Q: The target is a YdhG-like domain-containing protein from unclassified Bacteroidota, with this sequence: MLGKYNHVDEYMQHLPSWMQPVFNQVRMLLLTFPEVTEKIRYNTPFYDCNGKMMIYFTVFQKTKLVLGFCNGYLLTDDVGILLHNQKQKYIRHWEFMHGAFIQDELLVQYIQQAINVSIHLQQTKHERKTR

The starting design is an 82-residue minibinder: GLTLNELLDEIEKEVAGSPVSDSVKDAKEDLKEKLAERGEISEEEAEAALNRFMNYFFQYLINVLPDKAAEYYDQLEDLYNQ

Backbone model:
Amino acid sequence: MLGKYNHVDEYMQHLPSWMQPVFNQVRMLLLTFPEVTEKIRYNTPFYDCNGKMMIYFTVFQKTKLVLGFCNGYLLTDDVGILLHNQKQKYIRHWEFMHGAFIQDELLVQYIQQAINVSIHLQQTKHERKTR
Amino acid sequence: GLTLNELLDEIEKEVAGSPVSDSVKDAKEDLKEKLAERGEISEEEAEAALNRFMNYFFQYLINVLPDKAAEYYDQLEDLYNQ
Repeated sequence: MLGKYNHVDEYMQHLPSWMQPVFNQVRMLLLTFPEVTEKIRYNTPFYDCNGKMMIYFTVFQKTKLVLGFCNGYLLTDDVGILLHNQKQKYIRHWEFMHGAFIQDELLVQYIQQAINVSIHLQQTKHERKTR
Repeated sequence: GLTLNELLDEIEKEVAGSPVSDSVKDAKEDLKEKLAERGEISEEEAEAALNRFMNYFFQYLINVLPDKAAEYYDQLEDLYNQ
């Protein structure tokens, strides 16, 4: 898929039709958090936390909608939802396939963890720099 | 550290043999040409060449090697804006 998307709404409308409700569900929850800023980077929707990359959407082989957690290695994942490619140190993926049903409460838990981790990492880096 | 042209070559090497390999190669060569002409062409034209290159490699890499995709994005942003 080599098309350009100027807005996240245009990105969503080019997704396979089954992905669109899942995309909207996750997007609406992300946008309820005041720390989160939506932007598109090279046709990829990102959800930054205080200006730093935190969460993104992508599509794998037109069969999976993917939610990437940039600091996924630091999240508690007792349910076992986050996929880990052994070549990847930091980023973890939550994959949604056709027919996926996701509870809002579970999404909120992972989003809130991602926000907390991002803020903690930014505070630690800031304190080291000001010393 | 790497120059911008060296980073572009490294990214092409990273995607070699993939479905985007030819597209990234073509976009890289165009971008190098536009970078050599910076100051003589519009910034919109130079940015368009950058965006074309980024769209091919980044969309592919974010799926298969996302740590690398993020690394290359940050490095490219830094070097291009110097």

Where do they meet?

A: All structures and binding effects here are inferred by computation, not measured. The binder's third and fourth helices lie against target strands and loops. Binder Asn51, Met54, Asn55, Phe58 and Tyr73 gather around target Tyr42, in a loop. Binder Ile62 and Asn63 rest on target Tyr56 and Thr58, in a strand. Binder Leu65, Pro66 and Asp67 meet the target loop running from Lys87 to Ile91.

Q: The first round gives the binder methionine in place of Phe58 and tyrosine in place of Ile62. What happens?

A: Predicted binding is much weaker than at the start. Binder Phe58 originally lies against target Tyr42 and Phe46, and Ile62 against target Tyr56. The variant cannot be placed reliably, so crowding by the larger tyrosine is only a possibility.

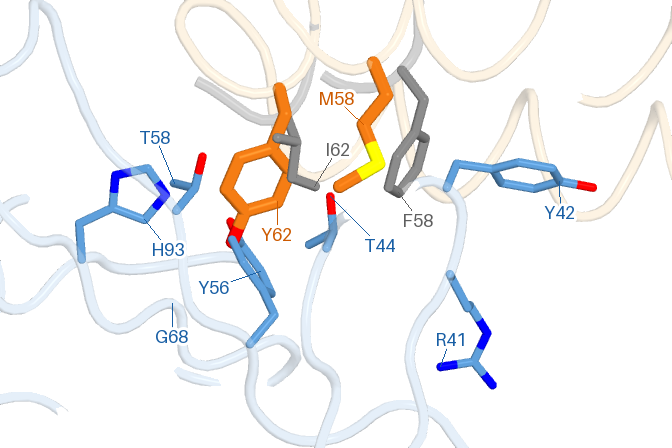
Tyrosine in place of Ile62 and methionine in place of Phe58, overlaid on the earlier pose, with old side chains gray, new ones orange, and target residues, including Tyr42 and Tyr56, blue. Only one of the repeated predictions is pictured each time, with dashes for its possible hydrogen bonds; only those that persist from model to model count as bonds in the text.

Q: What about aspartate in place of Asn55, lysine in place of Gln59 and isoleucine in place of Leu65?

A: This is far inferior to the start by the score. Binder Asn55 touches target Tyr42, Gln59 hydrogen-bonds to that tyrosine's backbone, and Leu65 meets target Lys87. No dependable arrangement emerges after the edits; the new charges may suit that region poorly.

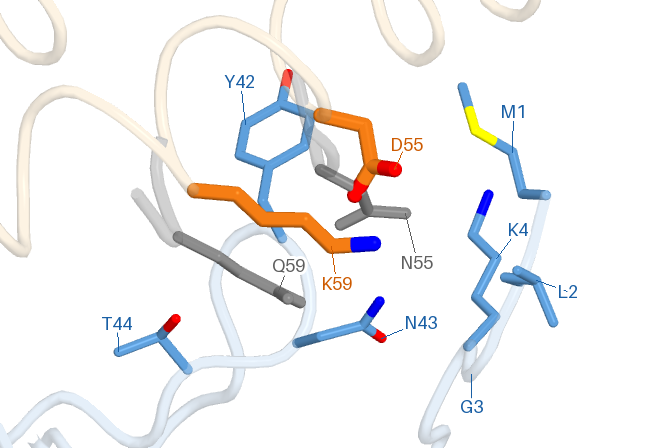
Lysine in place of Gln59 and aspartate in place of Asn55, with target Tyr42 and Asn43.

Q: And serine in place of Asn55, proline in place of Asn63 and glutamate in place of Asp74?

A: Predicted binding is far weaker, and the binder's position is uncertain. Binder Asn63 hydrogen-bonds to target Thr58, whereas Asp74 only grazes target Met53. Proline cannot donate a hydrogen bond and may distort the third helix, though its effect is not isolated.

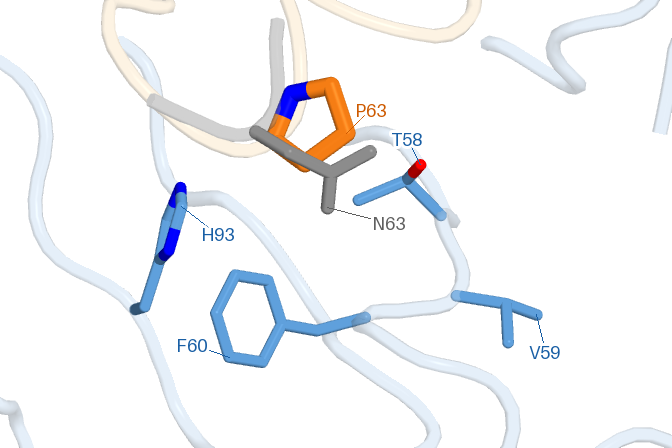
Proline in place of Asn63, overlaid on the earlier pose beside target Thr58 and Phe60.

Q: How does the binder fare with isoleucine in place of its own Tyr56 and threonine in place of Ile62?

A: By the score it is greatly inferior. The original residues contact target Leu2 and target Tyr56, respectively. Smaller replacements may cover those surfaces less well, but there is no trustworthy model of the new contacts.

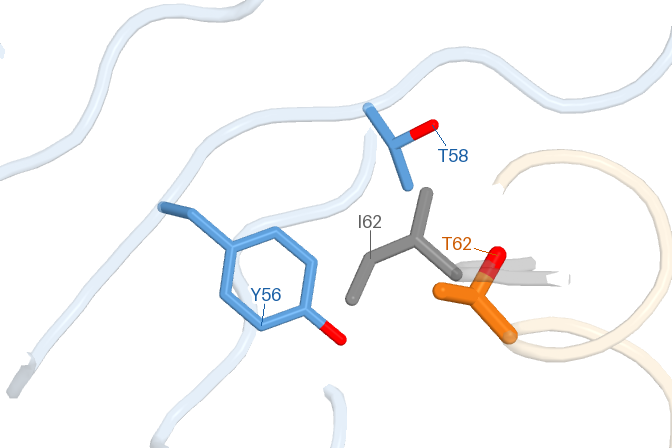
Threonine in place of Ile62, with target Tyr56 and Thr58.

Q: Suppose it has valine in place of Tyr56 and methionine in place of Asn63?

A: Predicted binding is weaker, so the start remains the best design so far. Valine loses the contact with target Leu2, and methionine merely brushes target Thr58, where asparagine makes a hydrogen bond. Binder Asp67 also loses its backbone hydrogen bond to target Gln88. Any of these losses could contribute.

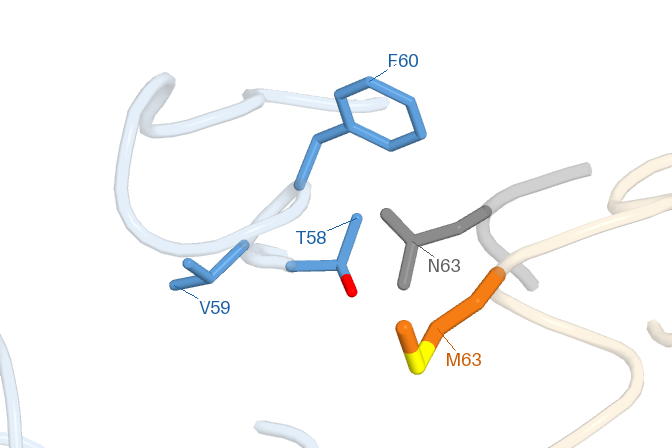
Methionine in place of Asn63, with target Thr58, Val59 and Phe60.

Q: What comes of leucine in place of Ala70 and methionine in place of Tyr73?

A: Predicted binding is much stronger, and both fourth-helix edits are carried forward. Alanine makes no lasting contact, while leucine reaches target Phe46 and Ile91, plausibly burying a hydrophobic patch. Methionine stays against target Tyr42 but gives up tyrosine's hydrogen bond to target Arg41 and its packing there and on Met53.

Elsewhere, binder Gln59 and Glu77 gain hydrogen bonds to target Thr44 and Tyr42, respectively, and binder Pro66 meets target His93. Binder Asn51 and Asn55 leave target Tyr42, and the hydrogen bond to target Thr58 goes. The gain belongs to the pair of edits.

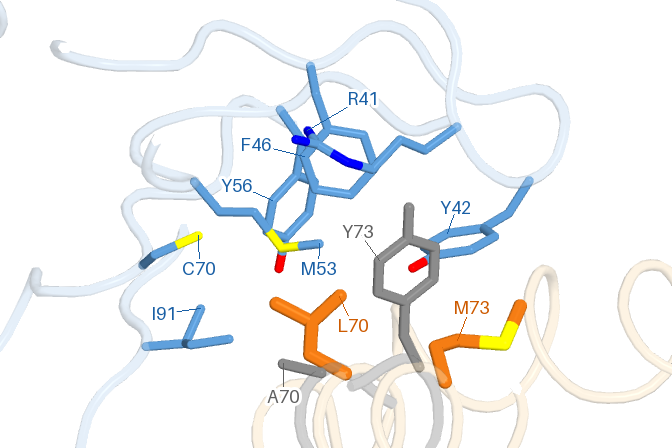
Methionine in place of Tyr73 and leucine in place of Ala70, with target Tyr42, Phe46 and Ile91.

Q: On that design, what about glutamate in place of Asp67 and leucine in place of Glu77?

A: The result is far inferior by the score. Binder Asp67 hydrogen-bonds to target Gln88 and the backbone of Lys89, Tyr90 and Ile91. The variant sits differently, its glutamate just grazing target Asn85, which suggests that the loop needs aspartate's shorter reach. However, leucine also trades a hydrogen bond to target Tyr42 for contact with target Met53.

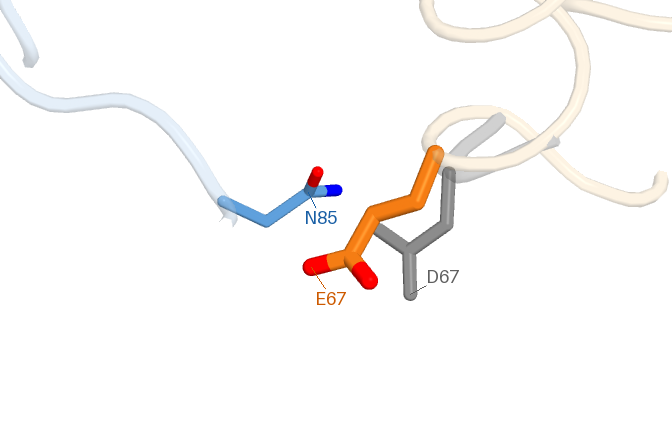
Glutamate in place of Asp67 near target Asn85, with the old binder overlaid on the new pose.

Q: And glutamate in place of Phe58, valine in place of Asn63 and leucine in place of Asp67?

A: Predicted binding is much weaker, with the binder docked differently. Glutamate loses phenylalanine's contacts with target Tyr42 and Thr44. Valine rests on target Tyr56, whereas asparagine engages target Val59 and Phe60. Leucine only skims target Ile91, and its nonpolar side chain cannot replace aspartate's hydrogen bonds.

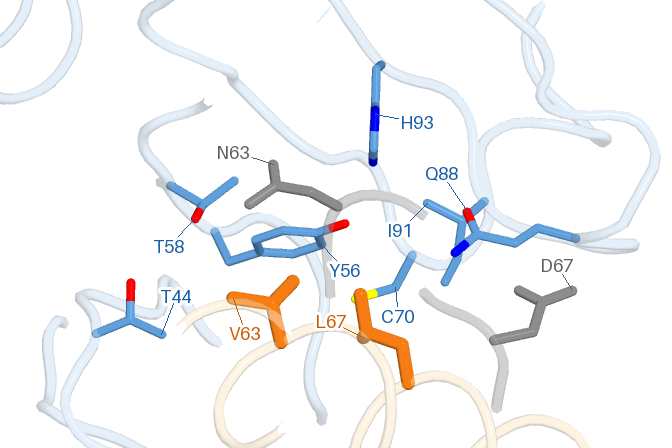
Leucine in place of Asp67 and valine in place of Asn63, with target Tyr56 and Ile91.

Q: What follows from glutamine in place of Met54, threonine in place of Leu65 and arginine in place of Asp67?

A: By the score, this round is far inferior. The original residues meet target Tyr42, Lys87 and the Gln88 to Ile91 stretch, respectively, and the variant has no convincing placement. Long, positive arginine is probably a poor partner for backbone groups that bond to aspartate.

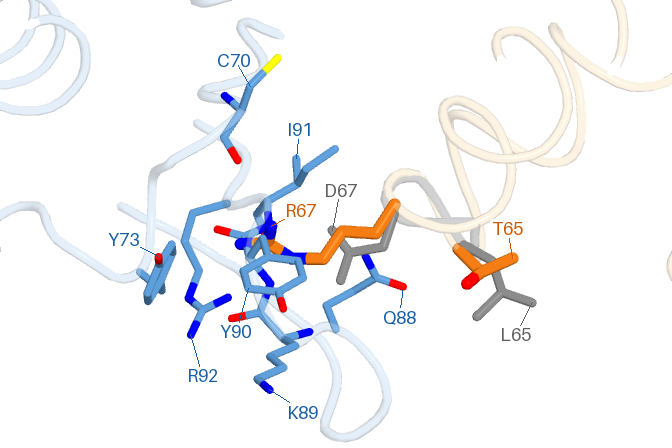
Arginine in place of Asp67 and threonine in place of Leu65, overlaid on the earlier pose by target Gln88 to Ile91.

Q: How about isoleucine in place of Pro66 and aspartate in place of Leu70?

A: Much weaker binding is predicted, without a reliable arrangement. Binder Pro66 begins the fourth helix against target Gln88, Ile91 and His93, and its rigidity may matter. Aspartate would also put a charge where leucine covers hydrophobic target Phe46 and Ile91.

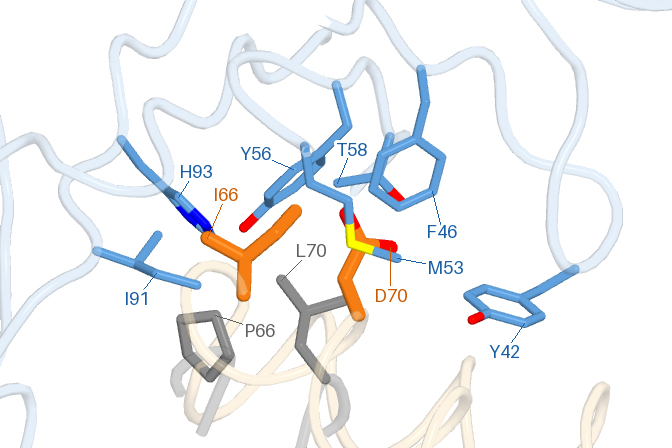
Isoleucine in place of Pro66 and aspartate in place of Leu70, overlaid on the earlier pose by target Phe46 and Ile91.

Q: What of leucine in place of Phe58, methionine in place of Asn63 and alanine in place of Leu65?

A: Predicted binding is about the same, and the edits are not kept. Leucine retains target Tyr42 but not Thr44. Methionine keeps target Phe60 and exchanges a hydrogen bond to the Val59 backbone for packing against Val66, while alanine lets go of target Lys87. As the binder shifts, its Gln59 loses its hydrogen bonds, but packing grows around target Tyr42 and Arg41, perhaps compensating.

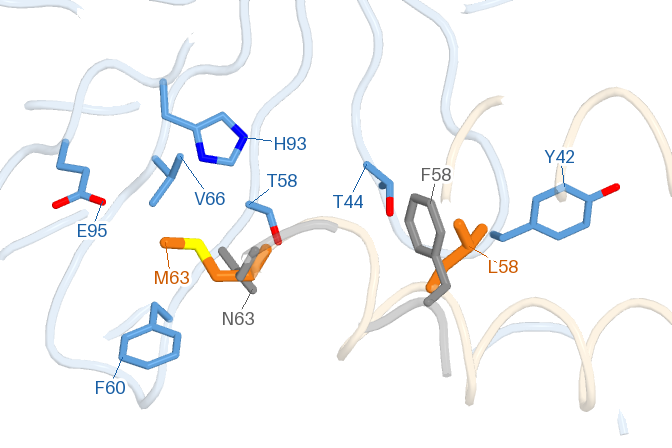
Methionine in place of Asn63 and leucine in place of Phe58, with target Tyr42, Phe60 and Val66.

Q: And methionine in place of Gln59 with phenylalanine in place of Leu65?

A: The design is roughly level by the score, so neither is adopted. Phenylalanine contacts target Lys87 as leucine does. Methionine loses glutamine's hydrogen bonds to target Thr44 and the Tyr42 backbone. Those bonds may add little, or a new contact between binder Leu70 and target Tyr42 may offset them.

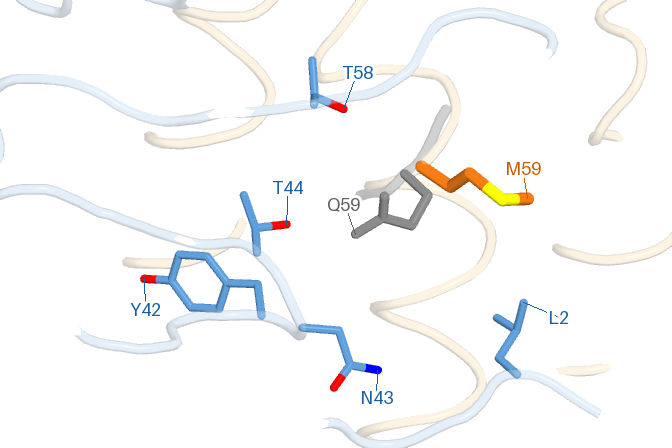
Methionine in place of Gln59, with target Tyr42 and Thr44.

Q: What happens with glutamate in place of Leu65 and leucine in place of Pro66?

A: Predicted binding is far weaker. The original pair lies along target Lys87, Gln88, Ile91 and His93; the new pair's contacts cannot be assigned with confidence. Binder position 65 has tolerated alanine and phenylalanine, which casts suspicion on losing proline, although glutamate's charge could matter too.

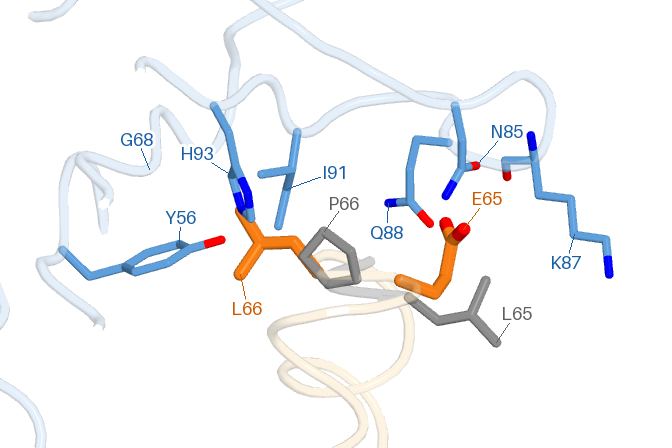
Leucine in place of Pro66 and glutamate in place of Leu65, overlaid on the earlier pose by target Lys87 and His93.

Q: What if leucine in place of Pro66 comes with glutamine in place of Glu77?

A: That is also far inferior by the score, with no dependable placement. Glutamine could in principle preserve glutamate's hydrogen bond to target Tyr42. Proline's fit against the target loop therefore seems the likelier loss, though it is never edited alone.

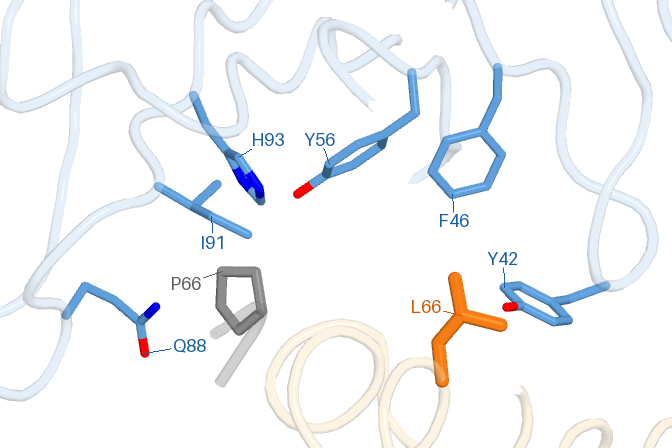
Leucine in place of Pro66, overlaid on the earlier pose by target Gln88, Ile91 and His93.

Q: How about asparagine in place of Arg52, leucine in place of Phe58 and leucine in place of Ile62?

A: This is superior by the score and becomes the best design so far. Asparagine touches target Met1, where arginine has no stable partner. Binder Leu58 keeps target Tyr42 but releases Thr44. Binder Leu62 picks up that threonine, retains target Tyr56 and Thr58, and adds a backbone hydrogen bond to target His93. Leucine branches farther from the backbone than isoleucine and may fit these strands better, but the edits share the credit.

Binder Asn55, Asn63 and Met73 also regain their links to target Tyr42, Thr58 and Met53, respectively, while binder Gln59 loses its hydrogen bonds.

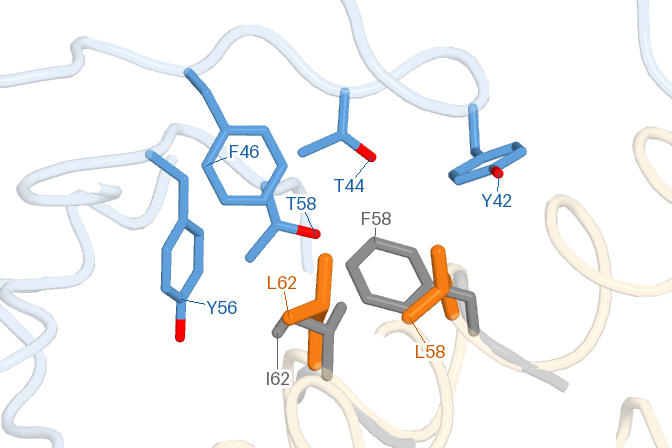
Leucine in place of both Ile62 and Phe58, with target Tyr42, Thr44 and Tyr56.

Q: From there, what about valine in place of Asn52, threonine in place of Leu62 and valine in place of Asp74?

A: Predicted binding becomes much weaker. Binder Val52 loses target Met1, and threonine scarcely reaches target Thr58, probably being too small and polar to substitute for leucine. The binder shifts and loses hydrogen bonds to target Thr58 and Gln88. New contacts, including binder Val74 against target Ile91, apparently cannot compensate.

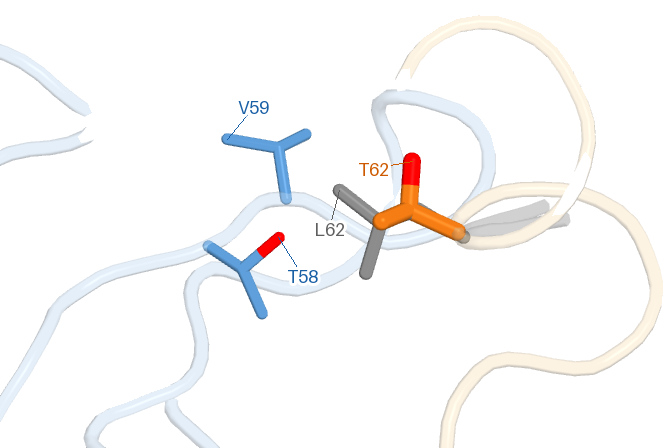
Threonine in place of Leu62 near target Thr58 and Val59, with the old binder overlaid on the new pose.

Q: And threonine in place of Asn52 with phenylalanine in place of Gln59?

A: Predicted binding is essentially unchanged, and the edits are left behind. Asparagine touches target Met1 and glutamine grazes target Leu2 and Val59, while neither replacement holds a contact. Both positions seem to contribute little here.

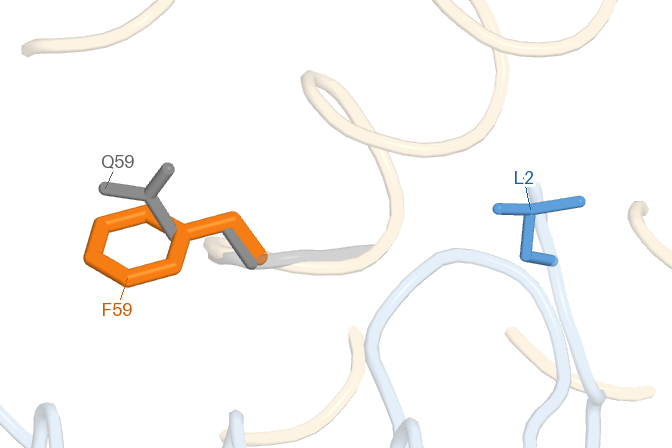
Phenylalanine in place of Gln59, with target Leu2.

Q: What comes of isoleucine in place of Leu70 and serine in place of Met73?

A: The variant is far inferior by the score. Isoleucine keeps target Phe46 but swaps Ile91 for Met53. Serine still touches target Tyr42 but lacks methionine's reach to Met53, and binder Asn55 leaves target Tyr42. Reduced hydrophobic coverage is a plausible cause.

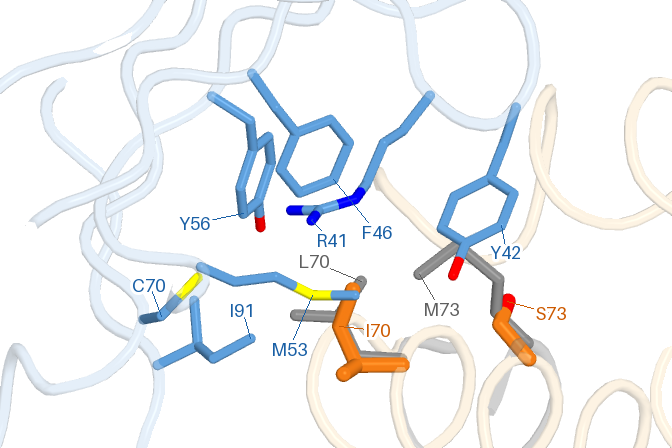
Isoleucine in place of Leu70 and serine in place of Met73, with target Tyr42, Phe46 and Met53.

Q: And isoleucine in place of both Leu62 and Leu70?

A: Weaker binding is predicted. Binder Ile62 keeps target Tyr56 and Thr58 but loses Thr44 and the backbone hydrogen bond to target His93. Binder Ile70 meets target Phe46 and Ile91 just as leucine does. The contacts point toward position 62, though isoleucine's lower preference for helices could matter at either.

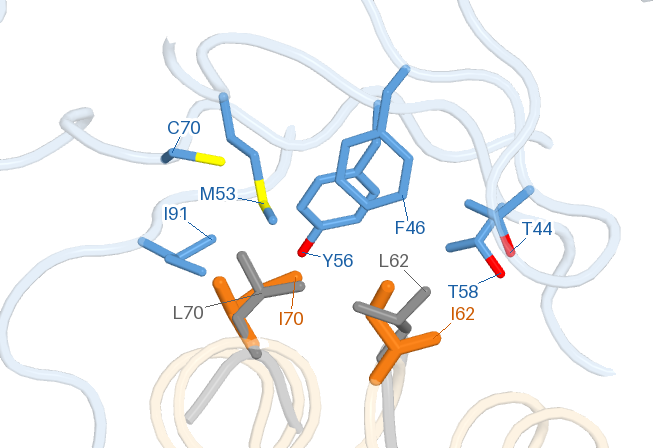
Isoleucine in place of both Leu62 and Leu70, with target Thr44, Phe46, Tyr56 and Ile91.

Q: Which design is best overall?

A: It is the one with asparagine in place of Arg52, leucine in place of Phe58, Ile62 and Ala70, and methionine in place of Tyr73. Its predicted binding is much stronger than the start's, and its interface is modelled with confidence.

Its sequence is: GLTLNELLDEIEKEVAGSPVSDSVKDAKEDLKEKLAERGEISEEEAEAALNNFMNYFLQYLLNVLPDKALEYMDQLEDLYNQ

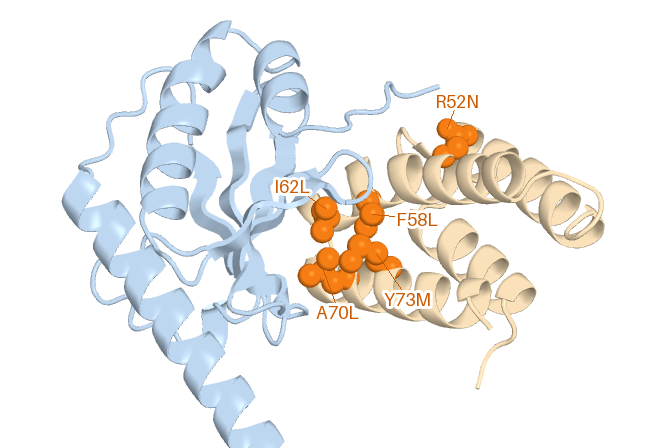
The whole final complex, with the target pale blue, the binder pale orange, and side chains that differ from the start as orange spheres.

Q: What does this target want from a binder?

A: The predictions favor a hydrophobic center: binder Leu62 on target Thr44, Tyr56 and Thr58, binder Leu70 on target Phe46 and Ile91, and binder Met73 across target Tyr42 and Met53. Beside it, they favor rigid Pro66 and short, hydrogen-bonding Asp67 on the binder, facing the target's Gln88 to Ile91 loop. Leucine or phenylalanine at binder position 58 suits target Tyr42, which binder Met54 and Glu77 also contact, and binder Tyr56 seems worth keeping against target Leu2. Binder positions 52, 59 and 65 allow some variety, and 63 accepts methionine in one setting.

The predictions disfavor designs with threonine or tyrosine at binder position 62, proline at 63, negative charge at 58 or 70, serine at 73, or the tested replacements for Pro66 and Asp67. Because every round combines edits, each preference for a single position remains an inference.